Side-chain replacements in an antibody Fv modelled against AF_0905

The target was the UPF0292 protein AF_0905 from Archaeoglobus fulgidus.

Target sequence: MEDYKPFFEAIDELKEKSENGWVVVVEGKKDVRSLRAIGVSGEIVVFTGYASTADTLKDRKVIILTDSDAKGMEIEKGLVEALKTYGKIPDVEIKRKIFSNVRKEISKVEEISAFYEKISGIEL

Starting Fv, numbered sequentially along each chain: VH: EVQLVQSGAEVKKPGSSVKVSCKASGYTFGNYHISWVRQAPGQGLEWMGRIIPIHGEAYYAQKFQGRVTITADESTSTAYMELSSLRSEDTAVYYCAREGHYGKDFYFDYWGQGTLVTVSS VL: NFMLTQPHSVSESPGKTVTISCTRSSGSIDDDYVKWYQQRPGSAPTTVIYEDNQRPSGVPDRFSGSIDSSSNSASLTISGLKTEDEADYYCQSWDSSLYGWVFGGGTKLTVL

All structures and outcomes described here were computed, and none was measured experimentally.

The first design carried VH N31I. VH Asn31 lay against target Gly49 and hydrogen-bonded to the backbone from Tyr50 to Ser52 and to the Ser52 side chain. The variant's predicted grip on the target was looser than before, and the start was retained. No reliable binding arrangement emerged, probably because isoleucine cannot reproduce the hydrogen bonds of an amide side chain.

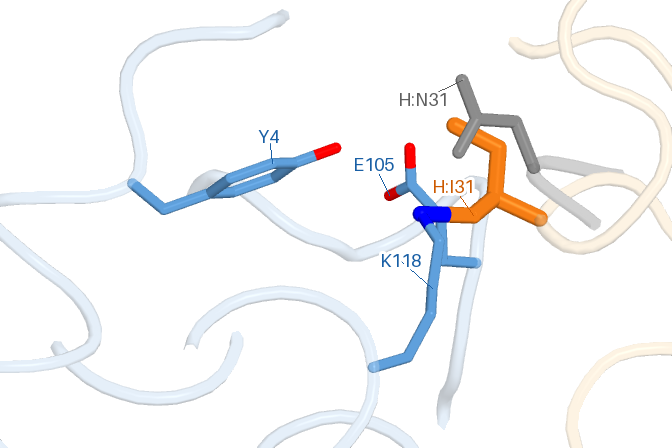
VH N31I near target Tyr4, Glu105 and Lys118, with the earlier binder overlaid on the new pose, the old side chain gray, the new one orange and target residues blue. Each close-up shows one of several predicted models, with close polar atoms joined by dashes; the text counts only contacts that most of the models share.

The next design introduced VH N31Y, replacing the same asparagine beside target Gly49 to Ser52. It was expected to bind more weakly than the start and was set aside. Its placement was also uncertain. Tyrosine can form hydrogen bonds, but was presumably too large to make them so close to the target backbone.

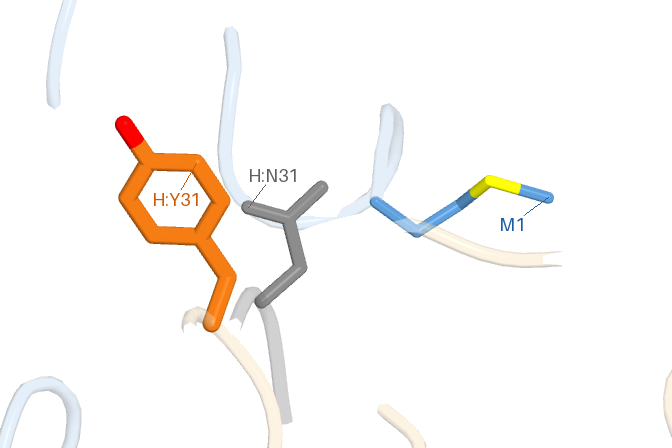
VH N31Y near target Met1, with the earlier binder overlaid on the new pose.

VL Y99E replaced a CDR-L3 tyrosine that rested against target Glu74 and Lys77. The target was predicted to find this variant a much tighter partner, and it became the best design so far. VL Glu99 formed a salt bridge with target Lys77, and the Fv shifted so that VH Glu99 no longer sat near target Glu74. Both the added attraction and the relieved repulsion plausibly contributed.

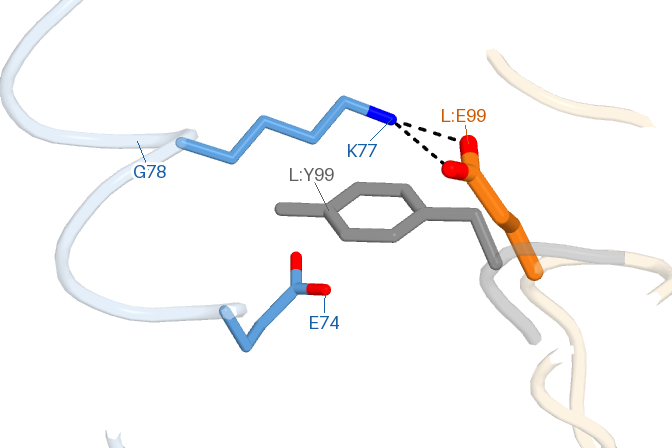
VL Y99E with target Glu74, Lys77 and Gly78.

VH Y59E, H101Y and F106M were then combined. VH Tyr59 had no persistent contact at this stage, VH His101 touched target Phe47, and VH Phe106 met target Lys71 and Glu74. The modelled grip was about as tight as before, and the replacements were not kept. In a shifted pose, VH Glu59 paired with target Lys77 but approached Glu74. VH Tyr101 retained target Phe47 and hydrogen-bonded to Tyr50, while VH Met106 touched target Lys71 and Ile75. Gains and costs may have cancelled.

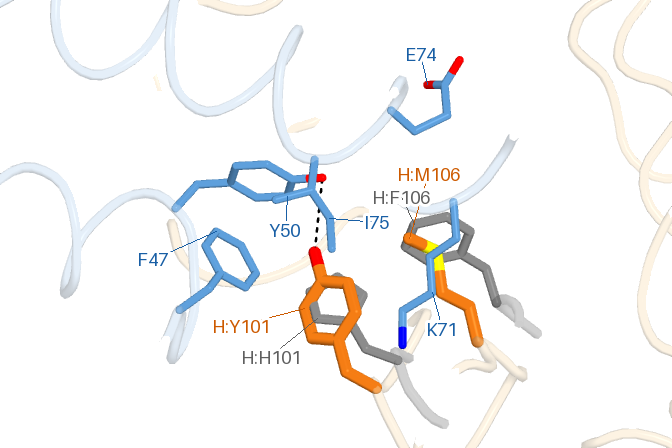
VH H101Y and F106M with target Phe47, Tyr50, Lys71, Glu74 and Ile75.

Another design joined VH R50H, I54W and K104D. VH Arg50 had formed a salt bridge with target Glu74, VH Ile54 had contacted target Ala51 and Ala82, and VH Lys104 had lain against target Lys108. The variant was expected to bind far more weakly than the best design so far and was dropped. It could not be placed reliably. Loss of the salt bridge, the bulk of tryptophan or the charge reversal could each have been responsible.

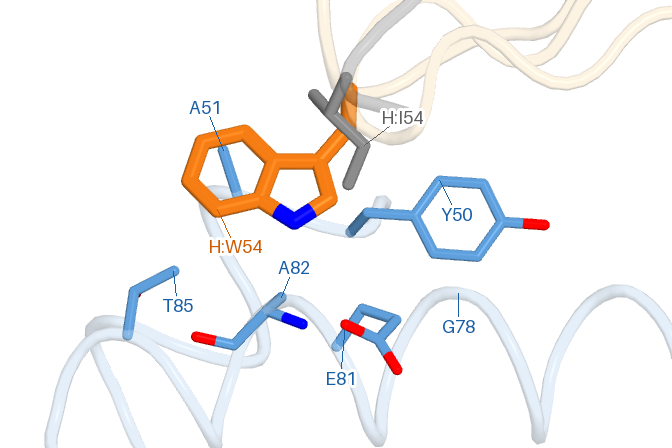
VH I54W near target Tyr50, Ala51, Gly78 and Ala82, with the earlier binder overlaid on the new pose.

VH G103Q, K104E and F106D altered CDR-H3. The backbone of VH Gly103 had hydrogen-bonded to target Lys71, VH Lys104 had touched target Lys108, and VH Phe106 had met target Lys71 and Glu74. These replacements were predicted to give the target a far looser partner and were discarded. The new contacts were uncertain. Added negative charge may have been unwelcome near the target's acidic residues, although the lost ring and glycine flexibility could also have mattered.

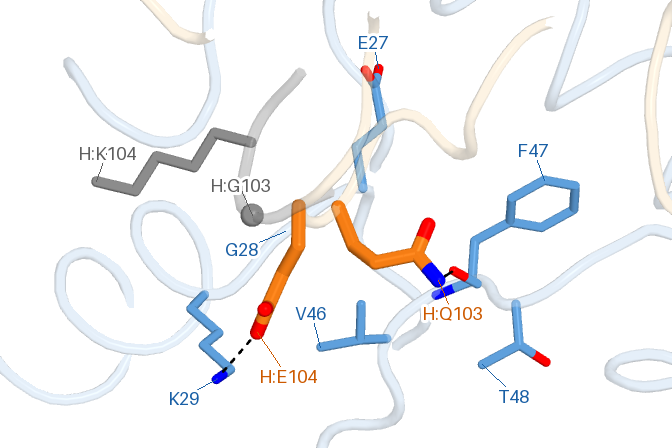
VH G103Q and K104E near target Glu27, Gly28, Lys29 and Phe47, with the earlier binder overlaid on the new pose.

VH H55Y and F106W were introduced with VL W94Y. VH His55 only grazed target Glu81, as VL Trp94 did target Glu74, while VH Phe106 lay against target Lys71 and Glu74. The computed grip was much tighter than before, and all three replacements were carried forward. The Fv shifted, setting VH Tyr55 against target Lys77, Gly78 and Glu81, and VH Trp106 against target Phe47, Tyr50 and Ile75. VL Tyr94 touched target Lys71 and hydrogen-bonded to Glu74. VH Tyr32 and His33 also gained hydrogen bonds, to the target's Thr48 backbone and Tyr50, respectively. Better coverage of a hydrophobic patch and the new polar contacts probably helped, but no replacement could be credited alone.

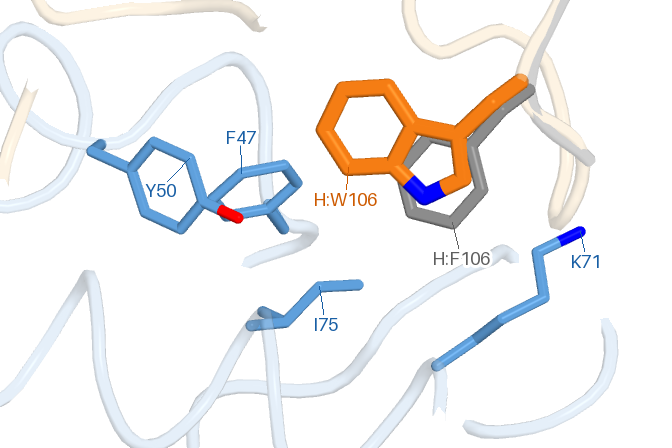
VH F106W with target Phe47, Tyr50, Lys71 and Ile75, the earlier binder overlaid on the new pose.

VH H101L replaced a histidine that now contacted target Glu27 and Phe47. Binding was expected to be far weaker than for the best design so far, and histidine was retained. No dependable pose was obtained. Leucine lacks both a flat ring and polar atoms, and this site may have needed either or both.

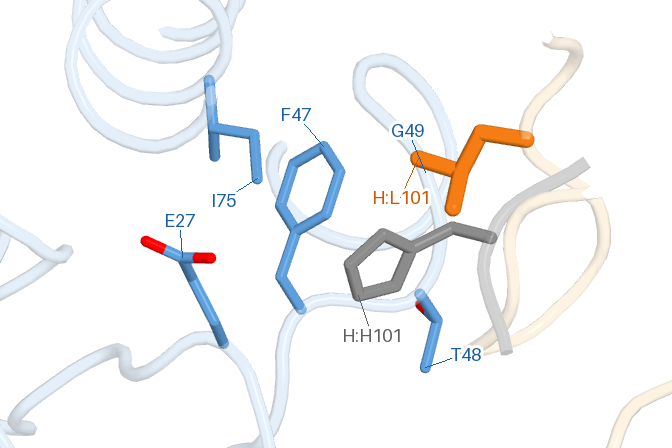
VH H101L with target Glu27, Phe47, Thr48, Gly49 and Ile75.

VH N31L replaced the CDR-H1 asparagine, which still touched target Gly49 and hydrogen-bonded along Tyr50 to Ser52. The target was predicted to find this Fv a much looser partner, and it was not kept. The Fv adopted a different pose, with VH Leu31 against target Lys77 and Val80. Because leucine is close to asparagine in size, the result suggested that the amide's hydrogen bonds mattered, consistent with the isoleucine and tyrosine variants.

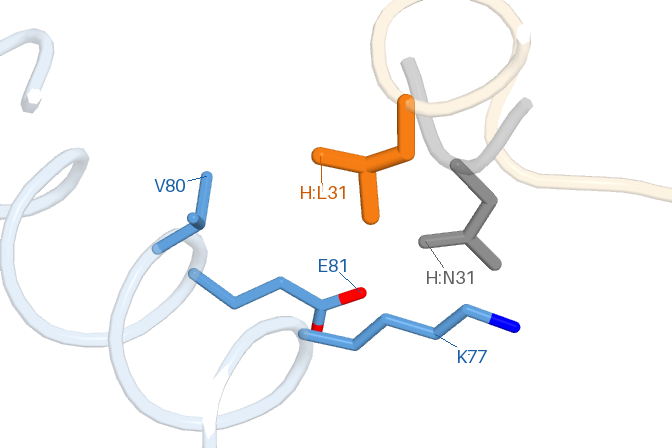
VH N31L near target Lys77, Val80 and Glu81, with the earlier binder overlaid on the new pose.

VH T28D was next paired with VH H101F. VH Thr28 had made marginal contact with target Ala51, and VH His101 had met target Glu27 and Phe47. The predicted grip was looser than before, so neither replacement was retained. In a different pose, VH Asp28 lay near the like-charged target Glu81, and VH Phe101 touched target Ser68, Asp69 and Met73. A nonpolar ring may have been insufficient at VH position 101, although its effect could not be separated from that of the aspartate.

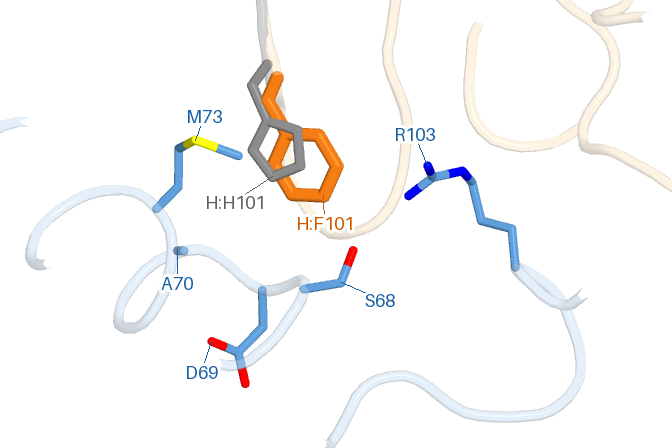
VH H101F near target Ser68, Asp69 and Met73, with the earlier binder overlaid on the new pose.

VH G30T and H101Y replaced a glycine that brushed target Tyr50 and Ala51 and the histidine beside target Glu27 and Phe47. The variant was expected to bind more tightly than the best design so far and took its place. VH Thr30 remained peripheral, whereas VH Tyr101 kept the target Phe47 contact and hydrogen-bonded to the Glu27 backbone. VH Thr28 and Asn31 settled against target Ala51, and VL Asp32 formed a salt bridge with target Lys71, although some packing against target Asp31 and Thr48 was lost. The tyrosine hydroxyl was a plausible contributor, but H101Y was never tested alone and had earlier belonged to a neutral combination.

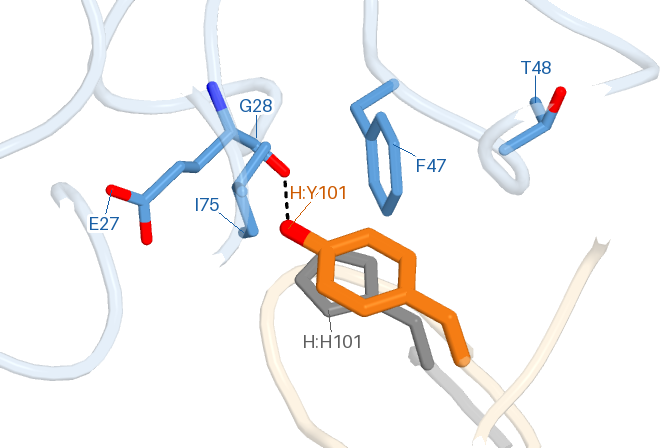
VH H101Y with target Glu27, Gly28, Phe47, Thr48 and Ile75.

VH I54Y replaced a CDR-H2 isoleucine seated against target Tyr50, Gly78 and Ala82. It made the Fv a far looser partner in the prediction and was dropped. VH Tyr54 touched target Tyr50, Ala51 and Ala82, but VH Thr28 and Asn31 lost their packing against target Ala51, and VL Tyr94 lost its hydrogen bond to target Glu74. A large ring here probably disturbed the seating of other loops, in keeping with the earlier design containing VH I54W.

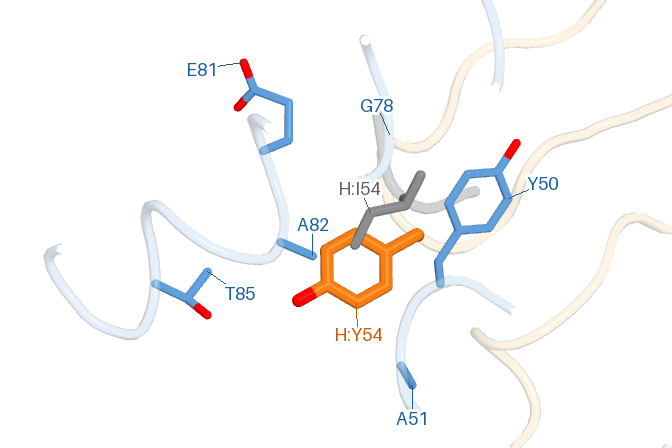
VH I54Y with target Tyr50, Ala51, Gly78 and Ala82.

VH H33K and Y55E were introduced together. VH His33 had touched and hydrogen-bonded to target Tyr50, and VH Tyr55 had covered target Lys77 and Gly78. The modelled grip was looser than before, and the pair was set aside. VH Lys33 formed a salt bridge with target Glu74, as did VH Glu55 with target Lys77. These apparently did not repay the loss of the ring contacts and of the hydrogen bond from VL Tyr94 to target Glu74, perhaps because both target charges already had partners.

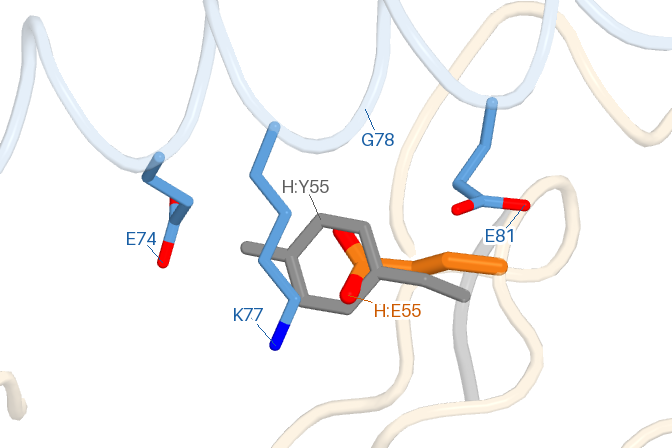
VH Y55E with target Glu74, Lys77, Gly78 and Glu81.

VH E57W replaced a CDR-H2 glutamate that by then formed a salt bridge with target Lys77. The variant was expected to bind far more weakly than the best design so far and was not kept. Its position on the target was unresolved. Exchanging a paired charge for a bulky neutral ring was the likely cause.

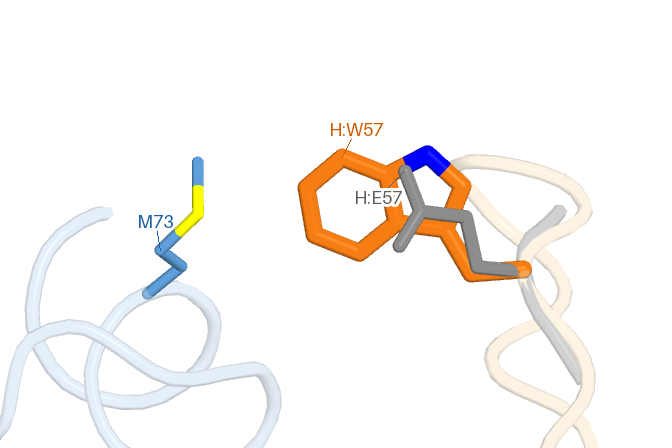
VH E57W near target Met73, with the earlier binder overlaid on the new pose.

The best design overall carried VH G30T, H55Y, H101Y and F106W with VL W94Y and Y99E, and was predicted to bind far more tightly than the start.

Final Fv: VH: EVQLVQSGAEVKKPGSSVKVSCKASGYTFTNYHISWVRQAPGQGLEWMGRIIPIYGEAYYAQKFQGRVTITADESTSTAYMELSSLRSEDTAVYYCAREGYYGKDWYFDYWGQGTLVTVSS VL: NFMLTQPHSVSESPGKTVTISCTRSSGSIDDDYVKWYQQRPGSAPTTVIYEDNQRPSGVPDRFSGSIDSSSNSASLTISGLKTEDEADYYCQSYDSSLEGWVFGGGTKLTVL

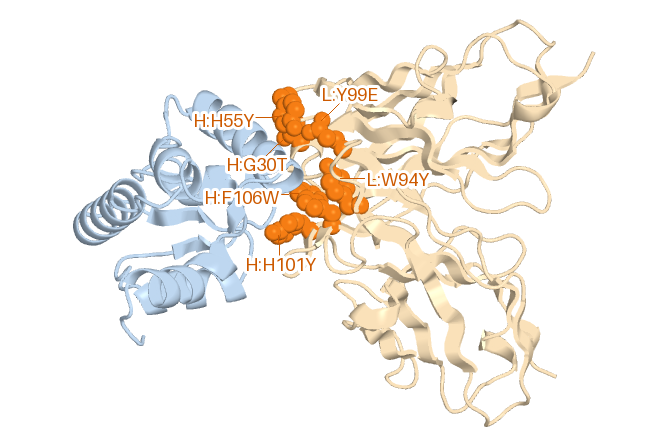
The final complex, with the target pale blue, the binder pale orange and side chains that differ from the start shown as orange spheres.

Overall, the predictions favored asparagine at VH 31 to engage the target backbone from Tyr50 to Ser52, with histidine at VH 33 and a compact isoleucine at VH 54 beside target Tyr50. They favored a ring bearing a polar group at VH 101, next to target Glu27 and Phe47. As a set, they also favored tryptophan at VH 106 over target Phe47, Tyr50 and Ile75, with tyrosines at VH 55 and VL 94 along the target helix spanning Lys71 to Gly78.

Complementary charges surrounded this core. VH Arg50 paired with target Glu74, VH Glu57 with target Lys77, VH Lys104 with target Asp31, Asp67 and Glu110, and VH Asp105 and VL Asp32 with target Lys71. Glutamate was preferred to tyrosine at VL 99, although in the final model it lay near target Glu74 without its earlier salt bridge. The predictions disfavored hydrophobic or bulky residues at VH 31, large rings at VH 54, tryptophan at VH 57 and leucine at VH 101. On the evidence of combined replacements only, they also disfavored added acids at VH 104 and 106 and the exchange of the VH 33 and 55 rings for charges.